# Redesigning a minibinder for a TerB family protein

The starting design is an 85-residue minibinder that lays two helices against a TerB family tellurite resistance protein from Bacteroidota.

Target sequence: MSNTTPDWSKNEFLGYLFQYCANADYVEQEEEKAFILSKIDQDVLEKMQSEFSADKDYERVQKIVSAVEKHYPSDAGKESLVNEIKALFLSDGKFDILERNIFLGLKRLLNG

Starting design: MSEEEREELERLKKQIYQNVKITLYAAFFQMEREFKRQVREAKERGASKEEIKELLKRQNKKALEFLDLIEEILRDLRRELEEIQ

On the first helix, binder Ile22, Tyr25 and Phe29 cover a largely nonpolar surface that includes target Tyr20, Val61 and Leu109. The second helix runs alongside target Ile97 to Arg108. All structures and binding effects here are computed estimates that await experimental testing. Throughout, mutated positions belong to the binder and their contact partners to the target.

## 1. Positions 15 and 32

This variant has glutamate in place of Gln15, which makes no lasting contact, and methionine in place of Glu32, which rests on Ile102. With both mutations, the modelled complex seems more tightly bound, and the variant becomes the current lead. Glu15 stays free, while Met32 spans Leu98, Asn101 and Ile102. This greasy patch probably prefers methionine to a charge, though neither mutation is tested alone.

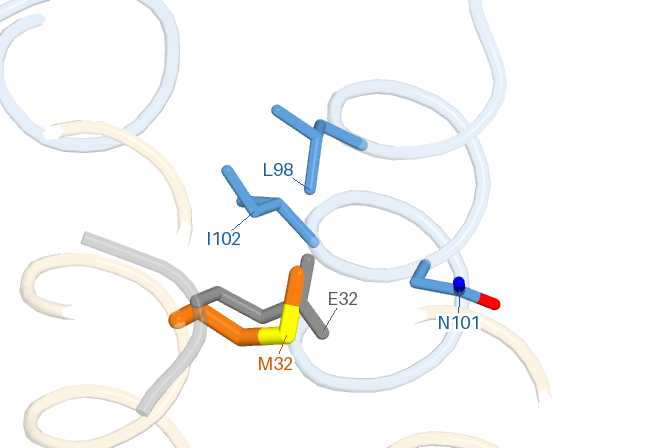
Methionine (orange) in place of Glu32 (gray), with target Leu98, Asn101 and Ile102 (blue). Throughout, dashed lines are the polar contacts of just the one model drawn; a bond that most other predictions lack is treated as absent in the text.

## 2. Positions 21, 22 and 33

Glutamate goes in place of Lys21, leucine in place of Ile22 and aspartate in place of Arg33. The old residues respectively hydrogen-bond to the Gly112 backbone, lie against Tyr58, Val61 and Gln62, and pair with Asp57. This binder is predicted to stick worse than the current lead. Leu22 adds Val65, but Glu21 loses the hydrogen bond, and Asp33 probably repels Asp57.

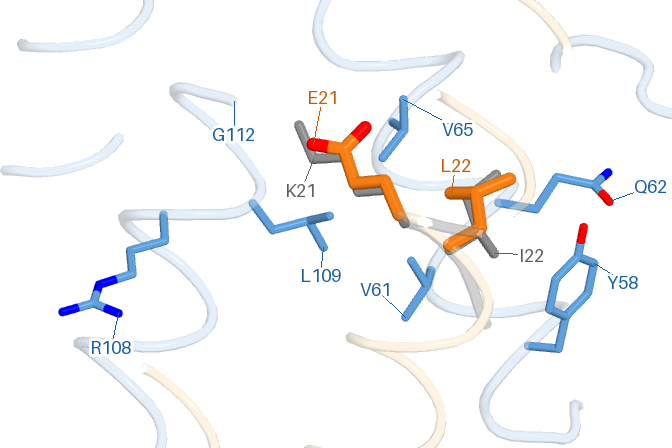
Leucine in place of Ile22 and glutamate in place of Lys21, with target Tyr58, Val65 and Gly112.

## 3. Positions 23, 33 and 67

The mutations are tryptophan in place of Thr23, which grazes Tyr58; serine in place of Arg33, the partner of Asp57; and glutamate in place of Leu67, which meets Leu104, Gly105 and Arg108. Predicted affinity moves downward. Trp23 leans on Tyr58 and Glu67 takes over binder Glu71's salt bridge to Arg108, but these contacts may not compensate for Ser33 losing touch with the target.

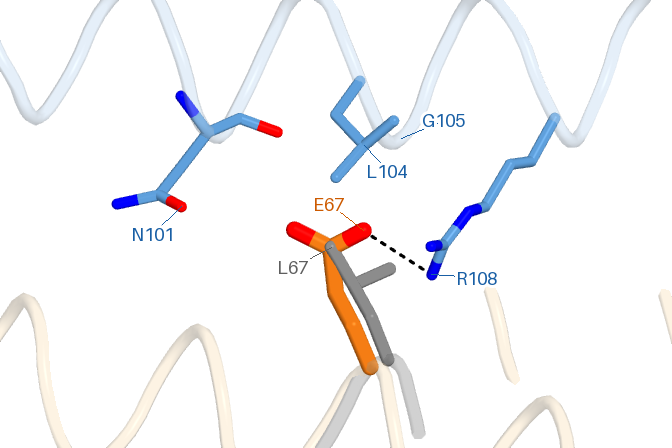
Glutamate in place of Leu67, with target Leu104 and Arg108.

## 4. Position 60

Lysine goes in place of Asn60, which touches Ile97 and hydrogen-bonds to Asn101. The modelled complex is strongly destabilized. Lys60 finds no stable partner, and contacts shift along the first helix, suggesting that the short amide helps seat the whole binder.

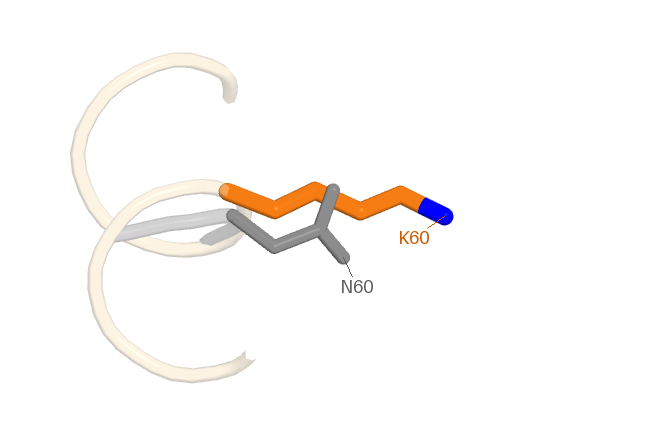
Lysine in place of Asn60, with the old binder overlaid on the new pose.

## 5. Position 29

Tyrosine goes in place of Phe29, which nestles among Tyr20, Val61, Gly105 and Leu106. Per the model, recognition probably stays intact, and the current lead is kept. Tyr29 hydrogen-bonds to the Tyr20 backbone and turns toward Asn23, Phe52 and Asp57, apparently a fair exchange for the packing it gives up.

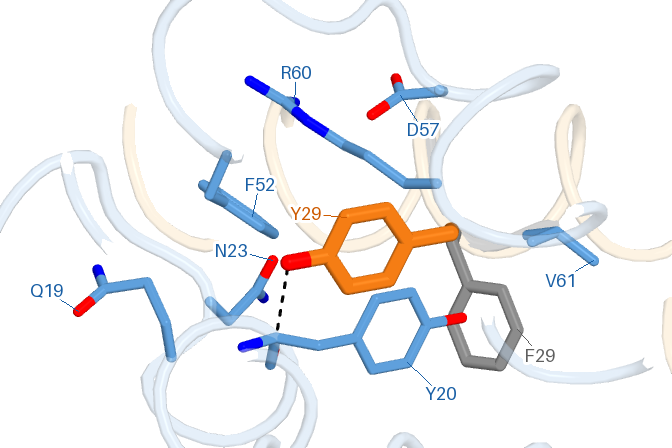
Tyrosine in place of Phe29, with target Tyr20, Asn23, Phe52 and Asp57.

## 6. Positions 33, 56 and 71

This variant has proline in place of Arg33, glutamate in place of Leu56 and asparagine in place of Glu71, whose partners are Asp57, Leu98 and Arg108 respectively. The modelled complex seems more loosely bound. None of the new residues makes firm contact, although binder Gln30 picks up Asp57. Proline, lacking a backbone NH, may also disturb the helix.

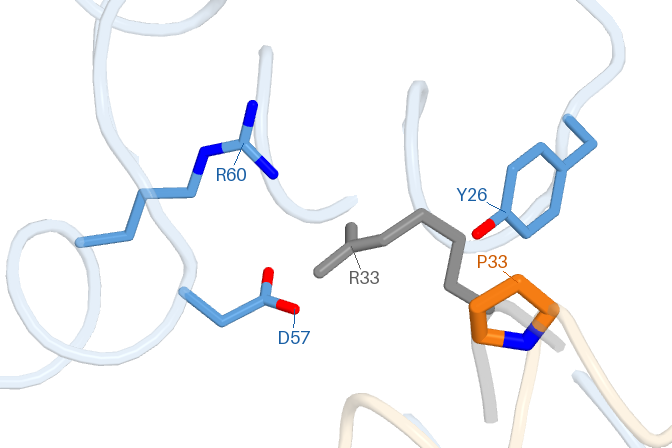
Proline in place of Arg33, with target Tyr26, Asp57 and Arg60.

## 7. Positions 15 and 29

Aspartate goes in place of the unengaged Glu15, and glutamate in place of Phe29, which lies between Tyr20, Val61, Gly105 and Leu106. This binder is expected to stick worse than the current lead. Asp15 remains free and Glu29 keeps only Tyr20, so swapping a ring for a charge in nonpolar surroundings is the likely cause.

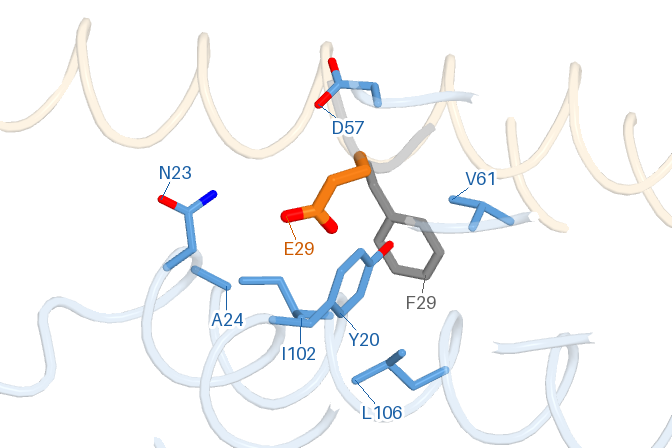
Glutamate in place of Phe29, with target Tyr20, Val61 and Leu106.

## 8. Positions 23, 29 and 39

The mutations are phenylalanine in place of Thr23, tryptophan in place of Phe29 and phenylalanine in place of Val39. Thr23 and Val39 only brush Tyr58 and Leu98, while Phe29 fills the site beside Tyr20. Computed affinity drops sharply. The new phenylalanines settle on Tyr58 and Leu98, and Trp29 meets Tyr20 and Ile102 but leaves Val61, Gly105 and Leu106. Excess bulk at any of these positions could be responsible.

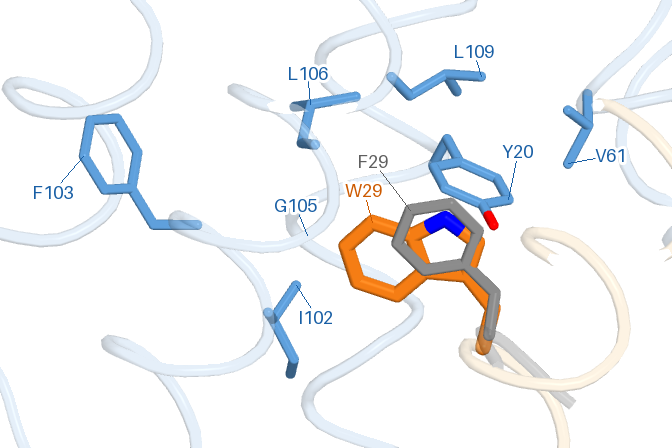
Tryptophan in place of Phe29, with target Tyr20, Ile102 and Leu106.

## 9. Positions 29 and 71

Tryptophan goes in place of Phe29, beside Tyr20 and Leu106, and glutamine in place of Glu71, which pairs with Arg108. The modelled complex is destabilized. Gln71 still hydrogen-bonds to Arg108, whereas Trp29 lies against Tyr20 and Asp57, perhaps too large for the space phenylalanine fills.

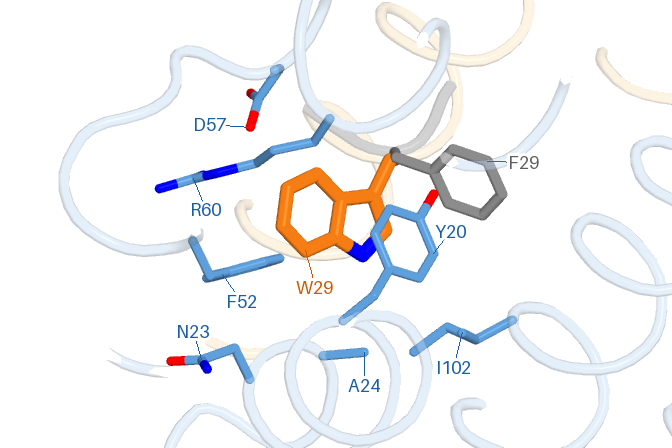
Tryptophan in place of Phe29, with target Tyr20 and Asp57.

## 10. Positions 39 and 63

This variant has threonine in place of Val39, which skims Leu98, and glutamate in place of Ala63, which sits against Asn101. Per the model, recognition is probably much impaired. Thr39 disengages, and although Glu63 hydrogen-bonds to Asn101, binder Phe28 and Phe29 lose some packing. The longer side chain may crowd a close approach.

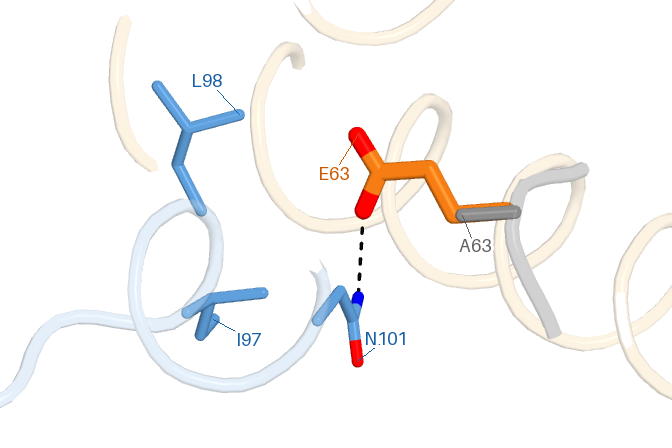
Glutamate in place of Ala63, with target Ile97, Leu98 and Asn101.

## 11. Positions 59 and 63

Glycine goes in place of Gln59, at the edge of Leu98, and leucine in place of Ala63, against Asn101. The modelled complex seems far more loosely bound. Gly59 makes no lasting contact, and Leu63 hardly meets Asn101. Position 63 may again lack room, though flexible glycine could also weaken the helix.

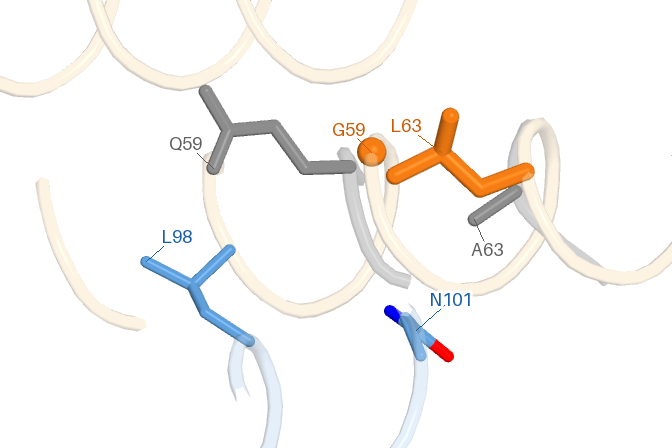
Leucine in place of Ala63 and glycine in place of Gln59, with target Leu98 and Asn101.

## 12. Position 71

Asparagine goes in place of Glu71, the salt-bridge partner of Arg108. This binder is predicted to stick about as well as the current lead, which is retained. Asn71 scarcely reaches Arg108, so that ion pair seems to contribute little.

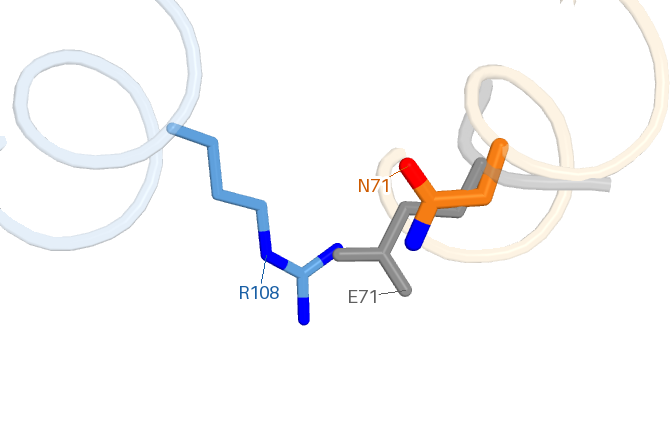
Asparagine in place of Glu71, with target Arg108.

## 13. Positions 26, 32 and 71

The mutations are valine in place of Ala26, beside Asp57 and Tyr58; alanine in place of Met32, on Leu98, Asn101 and Ile102; and alanine in place of Glu71, paired with Arg108. Predicted affinity hardly moves, and the current lead stands. Val26 touches Asp57 and Val61, Ala32 keeps only Ile102, and Ala71 all but leaves Arg108. Gains and losses may cancel.

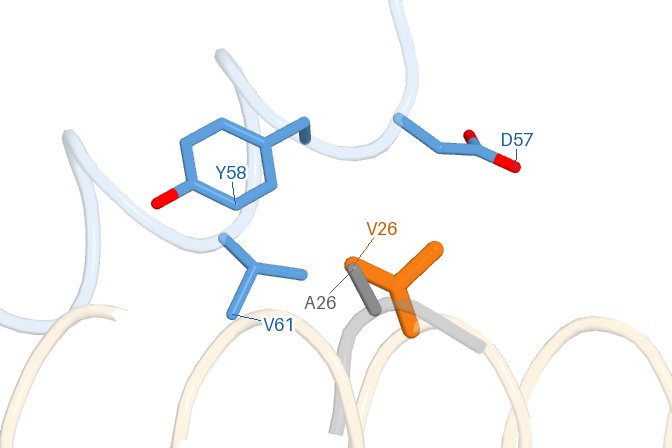
Valine in place of Ala26, with target Asp57, Tyr58 and Val61.

## 14. Position 40

Histidine goes in place of Arg40, which has no settled partner in the current lead. The modelled complex is stabilized, and this variant becomes the current lead. His40 rests against Tyr26, suggesting that a compact ring suits this target loop. Nearby, binder Arg33 gains a hydrogen bond to the Asn23 backbone, and binder Lys36 a salt bridge to Asp96.

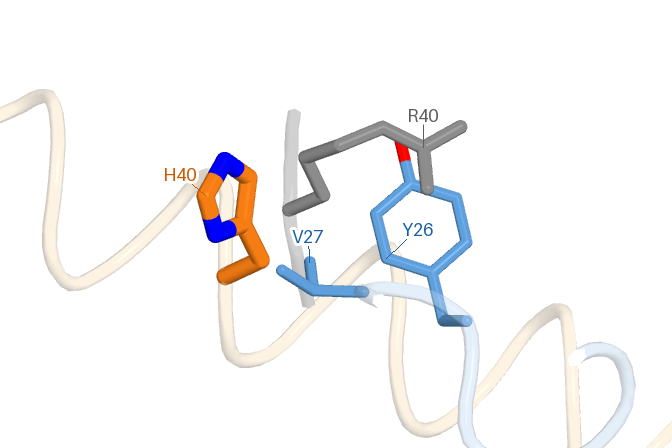
Histidine in place of Arg40, with target Tyr26 and Val27.

## 15. Positions 19, 56 and 59

This variant has glycine in place of Asn19, which hydrogen-bonds to Tyr58; glutamate in place of Leu56, on Ile97 and Leu98; and phenylalanine in place of Gln59, which grazes Leu98. Per the model, recognition is probably enhanced, and all three are carried forward. Phe59 covers Leu98, which may outweigh the hydrogen bond lost at Gly19 and the like charges of Glu56 and target Asp96, though its share is not isolated.

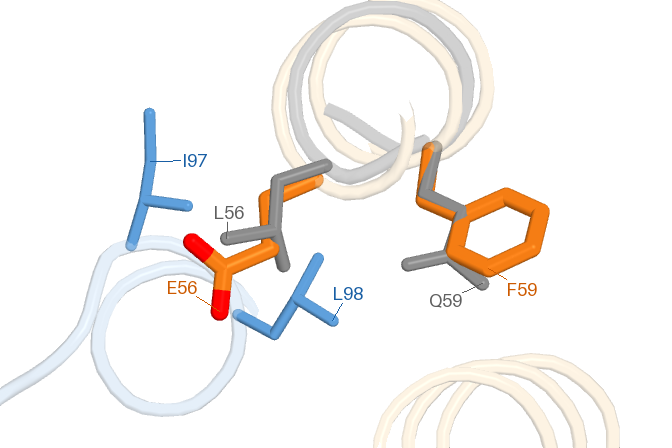
Glutamate in place of Leu56 and phenylalanine in place of Gln59, with target Ile97 and Leu98.

## 16. Positions 15 and 26

Tyrosine goes in place of Glu15, now brushing Met1, and glutamate in place of Ala26, against Asp57. The modelled complex seems about as tightly bound, and neither is kept. Tyr15 contacts Met1 and Glu26 hydrogen-bonds to the Tyr58 backbone, gains perhaps offset by repulsion from Asp57.

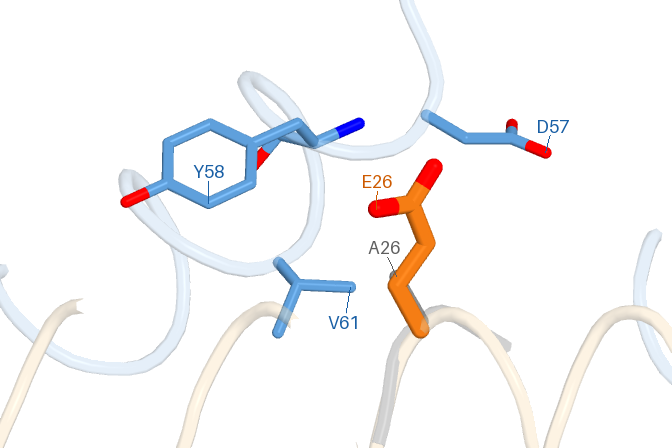
Glutamate in place of Ala26, with target Asp57 and Tyr58.

## 17. Position 28

Histidine goes in place of Phe28, which lies on Asn101. This binder is expected to stick about as well as the current lead, which stays. His28 hydrogen-bonds to Asn101, possibly balancing packing lost at binder Phe29 and Ala63.

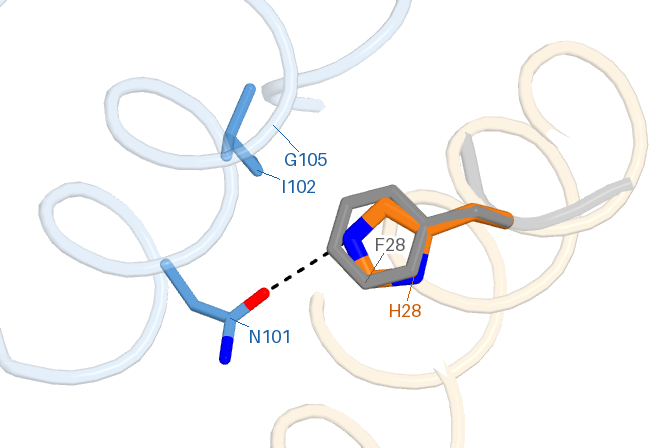
Histidine in place of Phe28, with target Asn101, Ile102 and Gly105.

## 18. Positions 28 and 59

Tyrosine goes in place of both Phe28, on Asn101, and Phe59, on Leu98. Predicted affinity stays about level, and neither mutation is adopted. Tyr28 adds contact with Gly105 and a hydrogen bond to the Asn101 backbone, while Tyr59 keeps Leu98. The added hydroxyls appear to bring little net benefit.

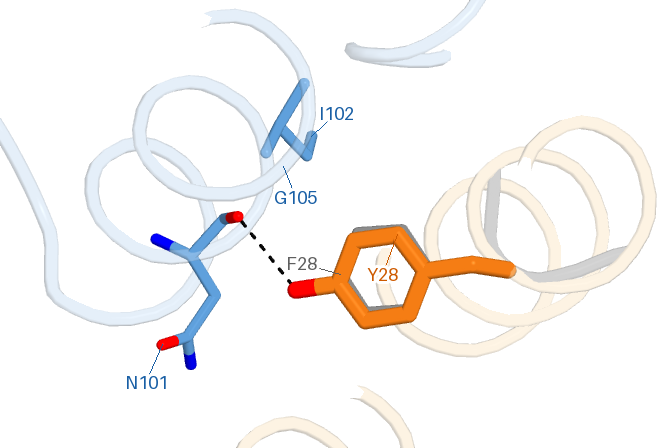
Tyrosine in place of Phe28, with target Asn101 and Gly105.

## What this target wants

The best design is variant 15, predicted to bind far better than the start, with a confidently modelled interface. Its new residues are Glu15, Gly19, Met32, His40, Glu56 and Phe59.

Final design: MSEEEREELERLKKEIYQGVKITLYAAFFQMMREFKRQVHEAKERGASKEEIKELEKRFNKKALEFLDLIEEILRDLRRELEEIQ

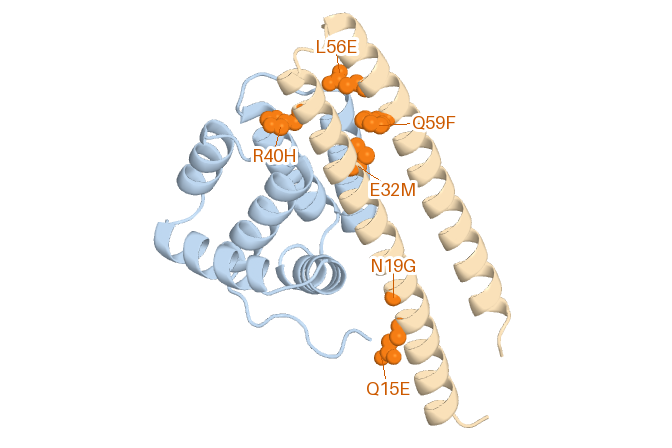
The final complex, with the target pale blue, the binder pale orange and the mutated side chains as orange spheres.

The predictions favor a nonpolar core of binder Ile22, Tyr25 and Phe29. Position 29 accepts tyrosine, whereas variants with tryptophan or glutamate there fare worse. Single mutations support Asn60 against target Asn101 and His40 against target Tyr26. Covering target Leu98 with Met32 and Phe59 also looks useful, although both arrive with other mutations.

The predictions also favor keeping binder Arg33 and a small Ala63, since every variant replacing either does worse, always in combination with other changes. Binder position 28 tolerates other aromatic rings, and position 71 can lose its charge. The changes to avoid appear to be lysine at 60, bulk at 63, loss of arginine at 33, and a charge or oversized ring at 29.